# Nanobody variants against Geminicoccus ribose-phosphate pyrophosphokinase

The nanobody covered a patch of Geminicoccus ribose-phosphate pyrophosphokinase formed by a proline-rich N-terminal stretch, two charged helices with their connecting loop, and a loop farther along the chain. All structures and outcomes were computed rather than measured, with binding changes reflecting how a prediction model rated each interface.

Target: MKRDWPEPRPERTVIDPERLERILVQAAREGRPVSYRQVLDMFGQRLGSGTVGHLCRVLGVVDRARAEHGLPELACLVVRASDGQPGAGYFAAGDPQDPDARAALVARRQEQAFAWAGSL

Starting nanobody: EVQLVESGGGVVQPGGSLRLSCAASGFLIIFFDMYWYRQAAGIERELIASISWFGKTKYVDSVKGRFTISRDNSENTMYLQMNSLRAEDTGLYYCAADEGIFSIGDPEYWGQGTLVTVSS

Co-folded model of the target and the binder:
């Protein structure tokens, strides 16, 4: 039952939901976000619109499974390095559009993931 | 504007200690790998310590057990604690930063260096 980050892989590998979840659970245990580049690097994949799109689809798989068990989402932990915010595609039509309100929503969701991970 | 500023260099006797700081602005170090390099007179700049974004540290053999790299993400600052200093540790010490595990070549961002002189 290791509580360390998975070792990054130098060769390209598939973004599997189980490993992605373990990476993000570790981020939650440390009380910190990760960037899109950092997550993709763990799978040997280069940052780009196609790879980010694929990552976001797999995040959806992870979070749908978590929601079925009443667990907080993890997608809110994946952010741009430039401003610490998720990409625009993270937000749903019913979410706030104001940037400050968006940042507050993200912070609240991150806090829920951190609190859950602290109980592990 | 990205900037790395080293401080804490000085003159110290053999066996002494110094703590170097590297303050970053224009980016968040939590998303970066960070490095210490040194350059002695007449020699090419050499990597001596690194700390990955997920906290893995590496050292060259000549400093292992004497130097400790660390980071404080909340202060956006990296440190190098140098103990048991020797005359051969004399040189200009640079911090450096790079966004990704798959960076090719030298780090993208560099400080201007802080001088450490160990003399008896």
């Amino acid at each position: 039952m290791k509580r360390d980050w998975p070792e990054p892989r130098p060769e390209r590998t598939v973004i599997d939901p189980e490993r992605l979840e373990r990476i993000l659970v570790q981020a939650a245990r440390e009380g910190r976000p990760v960037s899109y580049r950092q997550v993709l690097d763990m799978f040997g994949q280069r940052l780009g619109s196609g790879t980010v799109g694929h990552l976001c689809r797999v995040l959806g798989v992870v979070d749908r499974a978590r929601a079925e068990h009443g667990l907080p989402e993890l997608a809110c932990l994946v952010v741009r390095a430039s401003d610490g915010q998720p990409g625009a595609g993270y937000f749903a039509a019913g979410d706030p559009q104001d940037p400050d309100a968006r940042a507050a929503l993200v912070a609240r969701r991150q806090e829920q993931a951190f609190a859950w991970a602290g109980s592990l | 504007e990205v900037q790395l500023v080293e401080s804490g260099g000085g003159v110290v006797q053999p066996g002494g200690s110094l703590r170097l700081s590297c303050a970053a602005s224009g980016f968040l170090i939590i998303f970066f790998d960070m490095y210490w390099y040194r350059q002695a007179a007449g020699i090419e700049r050499e990597l001596i310590a690194s700390i990955s974004w997920f906290g893995k540290t590496k050292y060259v053999d000549s400093v292992k057990g004497r130097f400790t790299i660390s980071r404080d993400n909340s202060e956006n600052t990296m440190y190098l604690q140098m103990n048991s200093l020797r005359a051969e540790d004399t040189g200009l010490y640079y911090c450096a930063a790079d966004e990704g595990i798959f960076s090719i070549g030298d780090p993208e961002y560099w400080g201007q260096g802080t001088l450490v002189t160990v003399s008896s």

Numbering is sequential along each chain, not by an antibody scheme. Residues are the binder's unless marked as the target's.

## CDR3 and CDR2 along the helices

Trial 1 made G100Y+I101K+F102Y in CDR3. G100 had grazed the target, while I101 and F102 lay against target D41 and nearby prolines. The variant scored below the start. It could not be placed reliably, leaving the cause open.

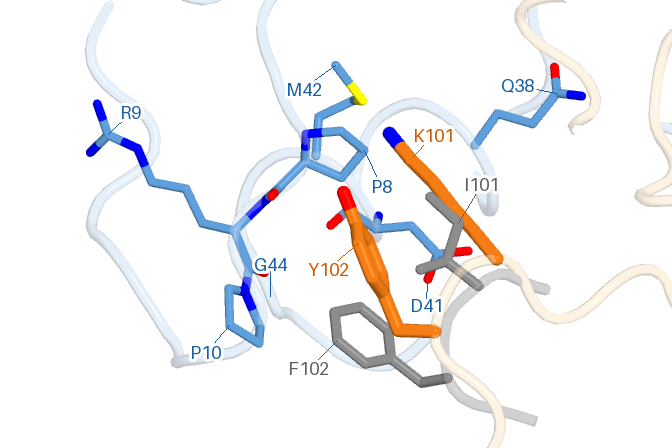
F102Y+I101K overlaid on the earlier pose near target P8, P10 and D41, with old side chains gray, new ones orange and target residues blue. Each close-up shows one of several predicted models, with close polar atoms joined by dashes; the text counts only contacts that most of the models share.

Trial 2 made I30Q+F54K+I104D. I30 had touched target R32 and Q38, F54 had rested on target W5 and P8, and I104 had no stable partner. The modelled interface improved greatly, making this the best design so far. In a shifted pose, Q30 and D104 were free, K54 formed a salt bridge with target E30, and L28 gained a backbone hydrogen bond to target A81. Either new bond may have helped.

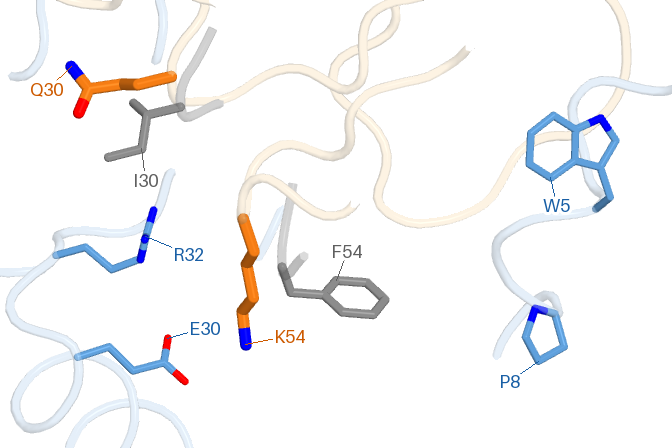
F54K+I30Q with target W5, P8, E30 and R32.

## CDR1 and the target loops

Trial 3 made I29V+F31V+F102L. I29 had been free, F31 nestled among target P33, V34, S35, V79 and A81, and F102 met target R9, P10 and D41. The set was expected to reduce affinity sharply. No reliable pose emerged, but valine may be too small for the niche that the F31 ring filled.

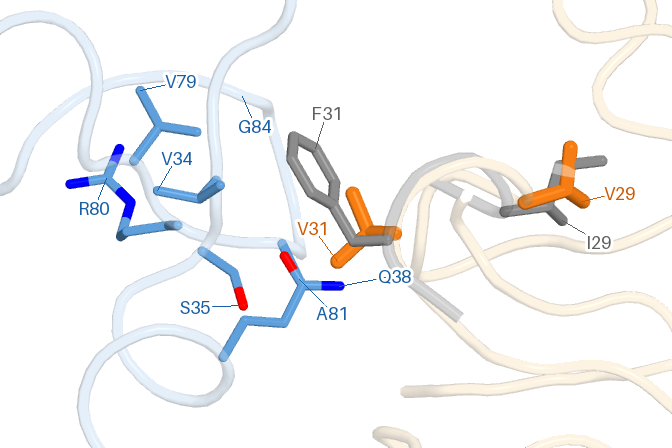
F31V+I29V overlaid on the earlier pose near target V34, V79 and A81.

## Around target E30 and R3

Trial 4 made K54L+D98N+D104T. K54 and D98 had formed salt bridges with target E30 and R3, respectively; D104 had no partner. The result was probably deleterious in the model. L54 leaned on target R32, but both bridges and other contacts with target R3 disappeared, perhaps without enough compensation.

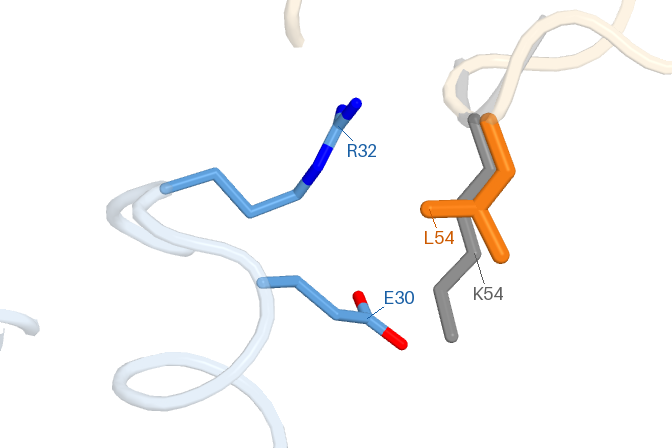
K54L with target E30 and R32.

Trial 5, K54L+D98K+G105P, replaced the same bridging residues and a glycine whose backbone had bonded to target R3. It scored above the trial 2 design and was carried forward. L54 again met target R32, while K98 and P105 were free. This time the pose shifted, and the backbones of G100 and F102 bonded to target Q38 and D41, which may have outweighed the lost bridges.

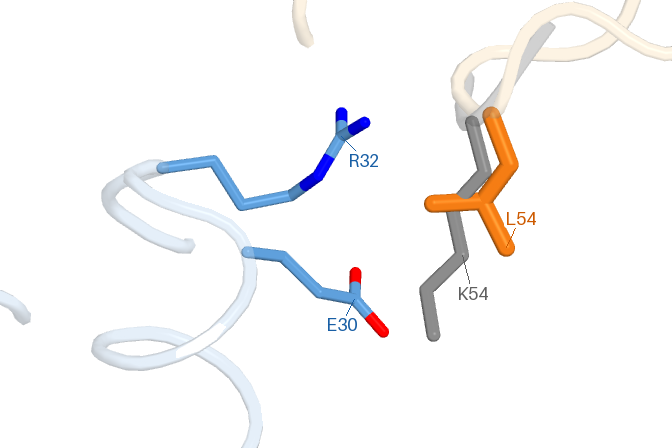
K54L beside target E30 and R32.

## CDR3 around target D41

Trial 6 made S50I+L54K+F102T. S50 had been free, L54 had touched target R32, and F102 had met target D41 and M42. The set was expected to enhance affinity and became the best design so far. With another shift in pose, K54 regained target E30, and T102 added a second hydrogen bond to target D41. A small hydroxyl side chain plausibly suited that carboxylate, although its effect was not isolated.

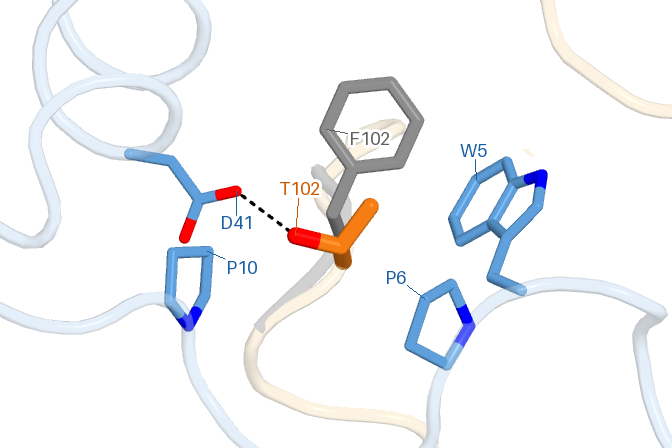
F102T near target W5, P6, P10 and D41, with the old binder overlaid on the new pose.

Trial 7 made S52I+S103W+P105Y. S103 had touched target R9 and bonded to target D41; the other two had only brushed the N-terminal stretch. The modelled interface deteriorated badly. The new rings spread over that stretch, but G100 and T102 lost their backbone bonds, suggesting that bulk pulled CDR3 from its seat.

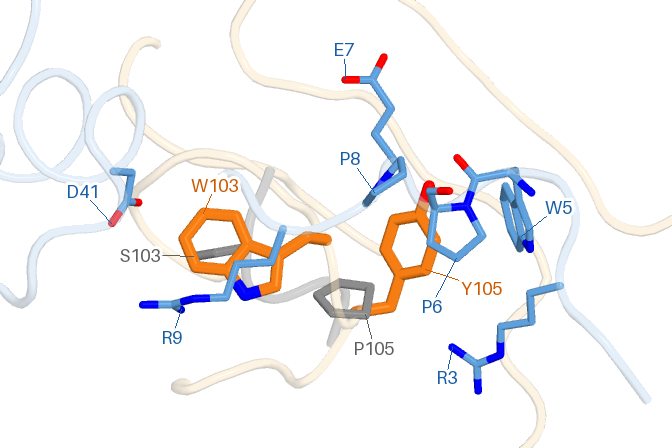
S103W+P105Y with target W5 through R9 and D41.

Trial 8 made L28I+E99R+I101L. L28 had contacted target A81 and D83, E99 had paired with target R37, and I101 had lain across target R37, Q38 and D41. The variant scored far below the best design so far and had no dependable pose. Repulsion between R99 and target R37 was one plausible cause.

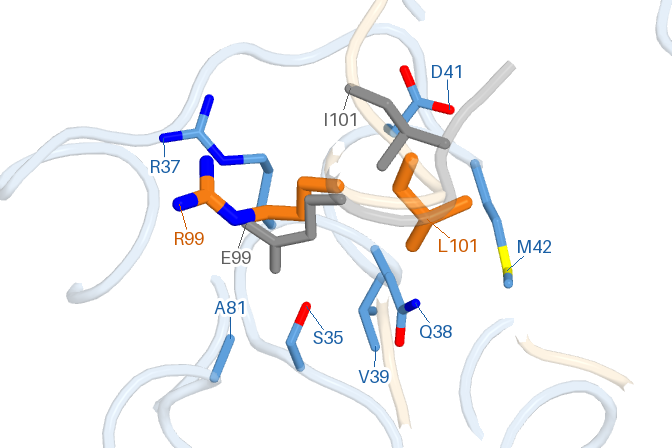
E99R+I101L overlaid on the earlier pose near target S35, R37, Q38 and D41.

Trial 9 made W53S+I101Y+S103R. W53 had covered target R32, V34 and Q38, while I101 and S103 both met target D41. The combination was predicted to be strongly deleterious. S53 lost contact, Y101 only skimmed the surface, and R103 approached target R9. Lost packing and like-charge repulsion probably contributed.

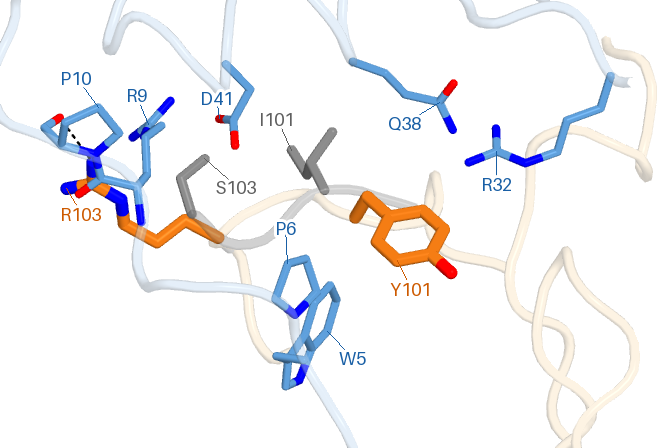
S103R+I101Y with target R9, R32 and D41.

Trial 10 made K98R+I101F+T102F. K98 had been free, I101 had sat on the helix, and T102 had bonded twice to target D41. Predicted affinity fell steeply. R98 neared target R9, F101 moved to target M42, and F102 lay against target R9, P10 and D41. The rings seemed to displace the loop's hydrogen bonds.

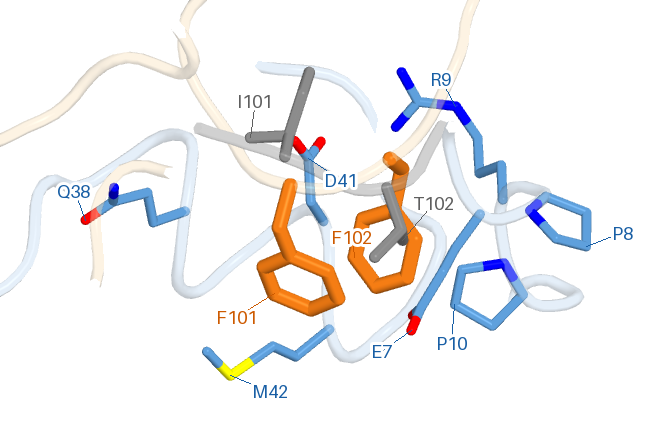
T102F+I101F with target R9, P10, D41 and M42.

Trial 11 made L28N+T102I+D104E, changing the partners of target A81 and D41 along with a free aspartate. It scored far below the best design so far. The pose was uncertain, though isoleucine could not have supplied threonine's hydroxyl bond.

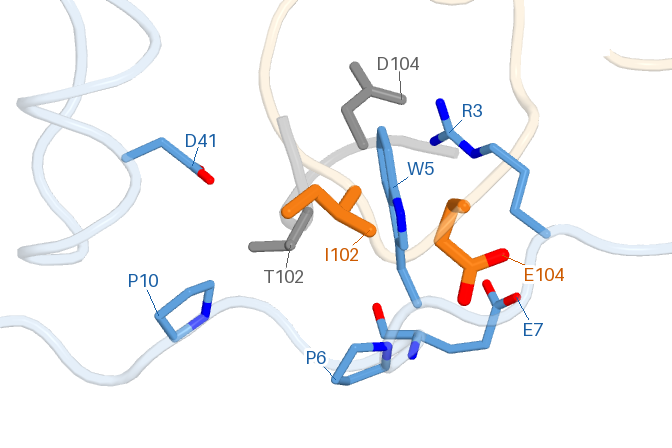
T102I+D104E overlaid on the earlier pose near target R3, W5 and D41.

Trial 12 made K54L+I101P+T102F, at positions that had engaged target E30, R37 and D41, respectively. The modelled interface deteriorated markedly. L54 and P101 made only glancing contact, F102 reached toward the N-terminal stretch, and G100 and S103 lost their hydrogen bonds. Proline may have distorted the loop.

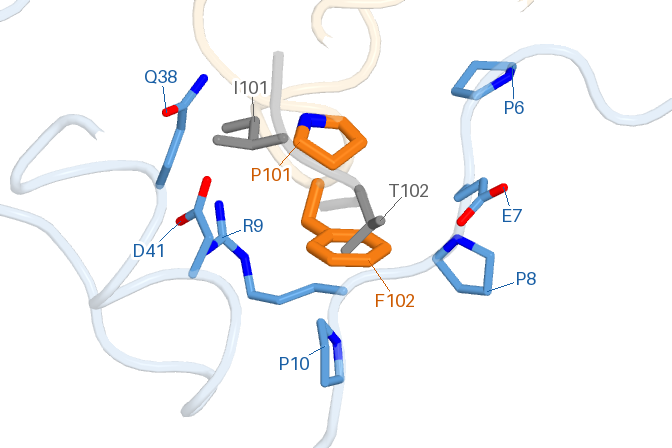
T102F+I101P with target E7, R9, P10 and D41.

## CDR2, CDR1 and the rim

Trial 13 made G26L+K58R+G100N. G26 had grazed target S82, K58 had paired with target D4, and G100 had bonded to target Q38. The set was expected to reduce affinity. L26 and N100 preserved their contacts but R58 did not, so the missing salt bridge was a likely contributor.

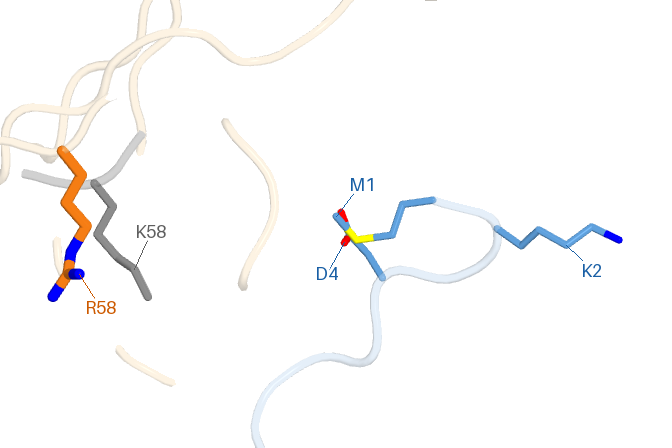
K58R with target M1, K2 and D4.

Trial 14 made I50P+W53D+K58L. I50 had been free, W53 had covered target R32, V34 and Q38, and K58 had met target D4. The variant was predicted to be deleterious. D53 bonded to target R32 and Q38, and P50 and L58 reached target M1 and W5. These gains apparently failed to offset the helix contacts lost by G100 and I101.

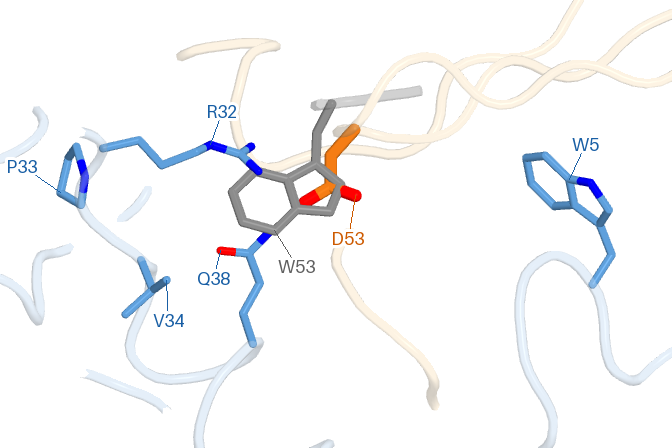
W53D with target R32, V34 and Q38.

Trial 15 made L28I+I50S+K54G. L28 had touched target A81 and D83, I50 had no partner, and K54 had engaged target E30 and R32. It scored far below the best design so far. I28 kept its contacts and S50 stayed free, pointing to the missing lysine side chain as the likeliest cause.

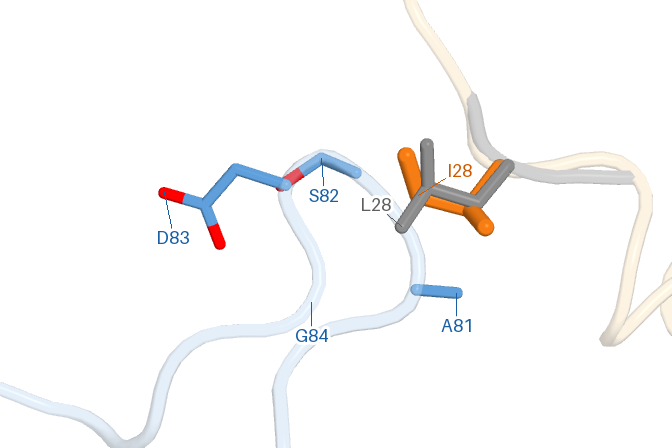
L28I with target A81 through G84.

## CDR3 and its base

Trial 16 made K98R+I101N+T102N, replacing a free lysine and two residues that had gripped the helix at target D41. The modelled interface deteriorated. Both asparagines made only faint contact, and R98 sat near the like charge of target R37. Polarity alone seemed insufficient in this loop.

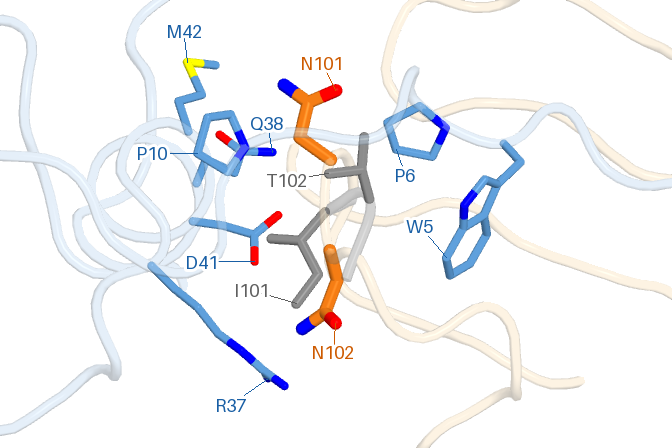
T102N+I101N with target R37, Q38, D41 and M42.

Trial 17 made G26K+Y35T+K98L. G26 had brushed target S82, and the others had no stable partner. The set was expected to reduce affinity greatly. Their own contacts were unchanged and did not explain the result, but T102 and S103 each lost a hydrogen bond to target D41, suggesting an indirect effect on CDR3.

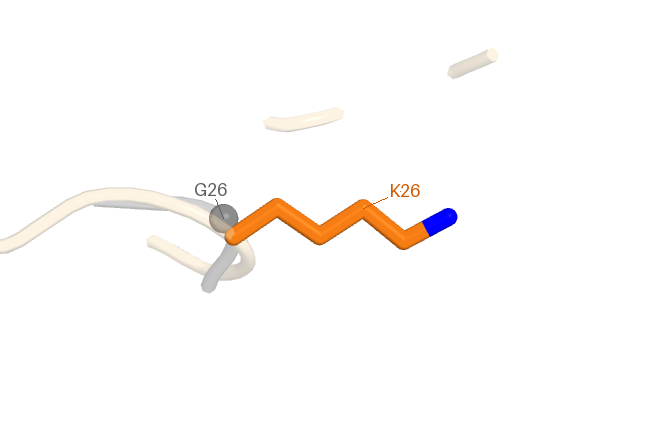
G26K, with no target residue close enough to draw.

## The whole interface

The best design overall came from trial 6. It carried I30Q+S50I+F54K+D98K+F102T+I104D+G105P and scored far above the start.

Final nanobody: EVQLVESGGGVVQPGGSLRLSCAASGFLIQFFDMYWYRQAAGIERELIAIISWKGKTKYVDSVKGRFTISRDNSENTMYLQMNSLRAEDTGLYYCAAKEGITSDPDPEYWGQGTLVTVSS

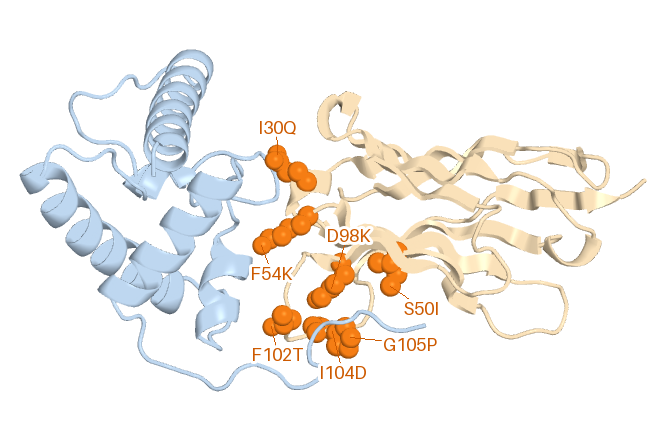
The final complex, with the target pale blue, the binder pale orange and side chains differing from the start as orange spheres.

The predictions favored a CDR3 fitted closely to the target helix: acidic E99 against target R37, the G100 backbone bonded to target Q38, branched I101 lying across the helix, and small hydroxyl residues T102 and S103 around target D41. Aromatic F31 and W53 covered the surface around target V34, and the L28 backbone held target A81. At the rim, K54 and K58 paired with target E30 and D4, although leucine at 54 also appeared in one improved variant.

The predictions disfavored sets that replaced I101, put bulky residues at 102 or 103 once these bonded to target D41, removed the aromatic anchors, or brought arginine near target R9 or R37. Because every trial combined substitutions, these preferences remain inferences.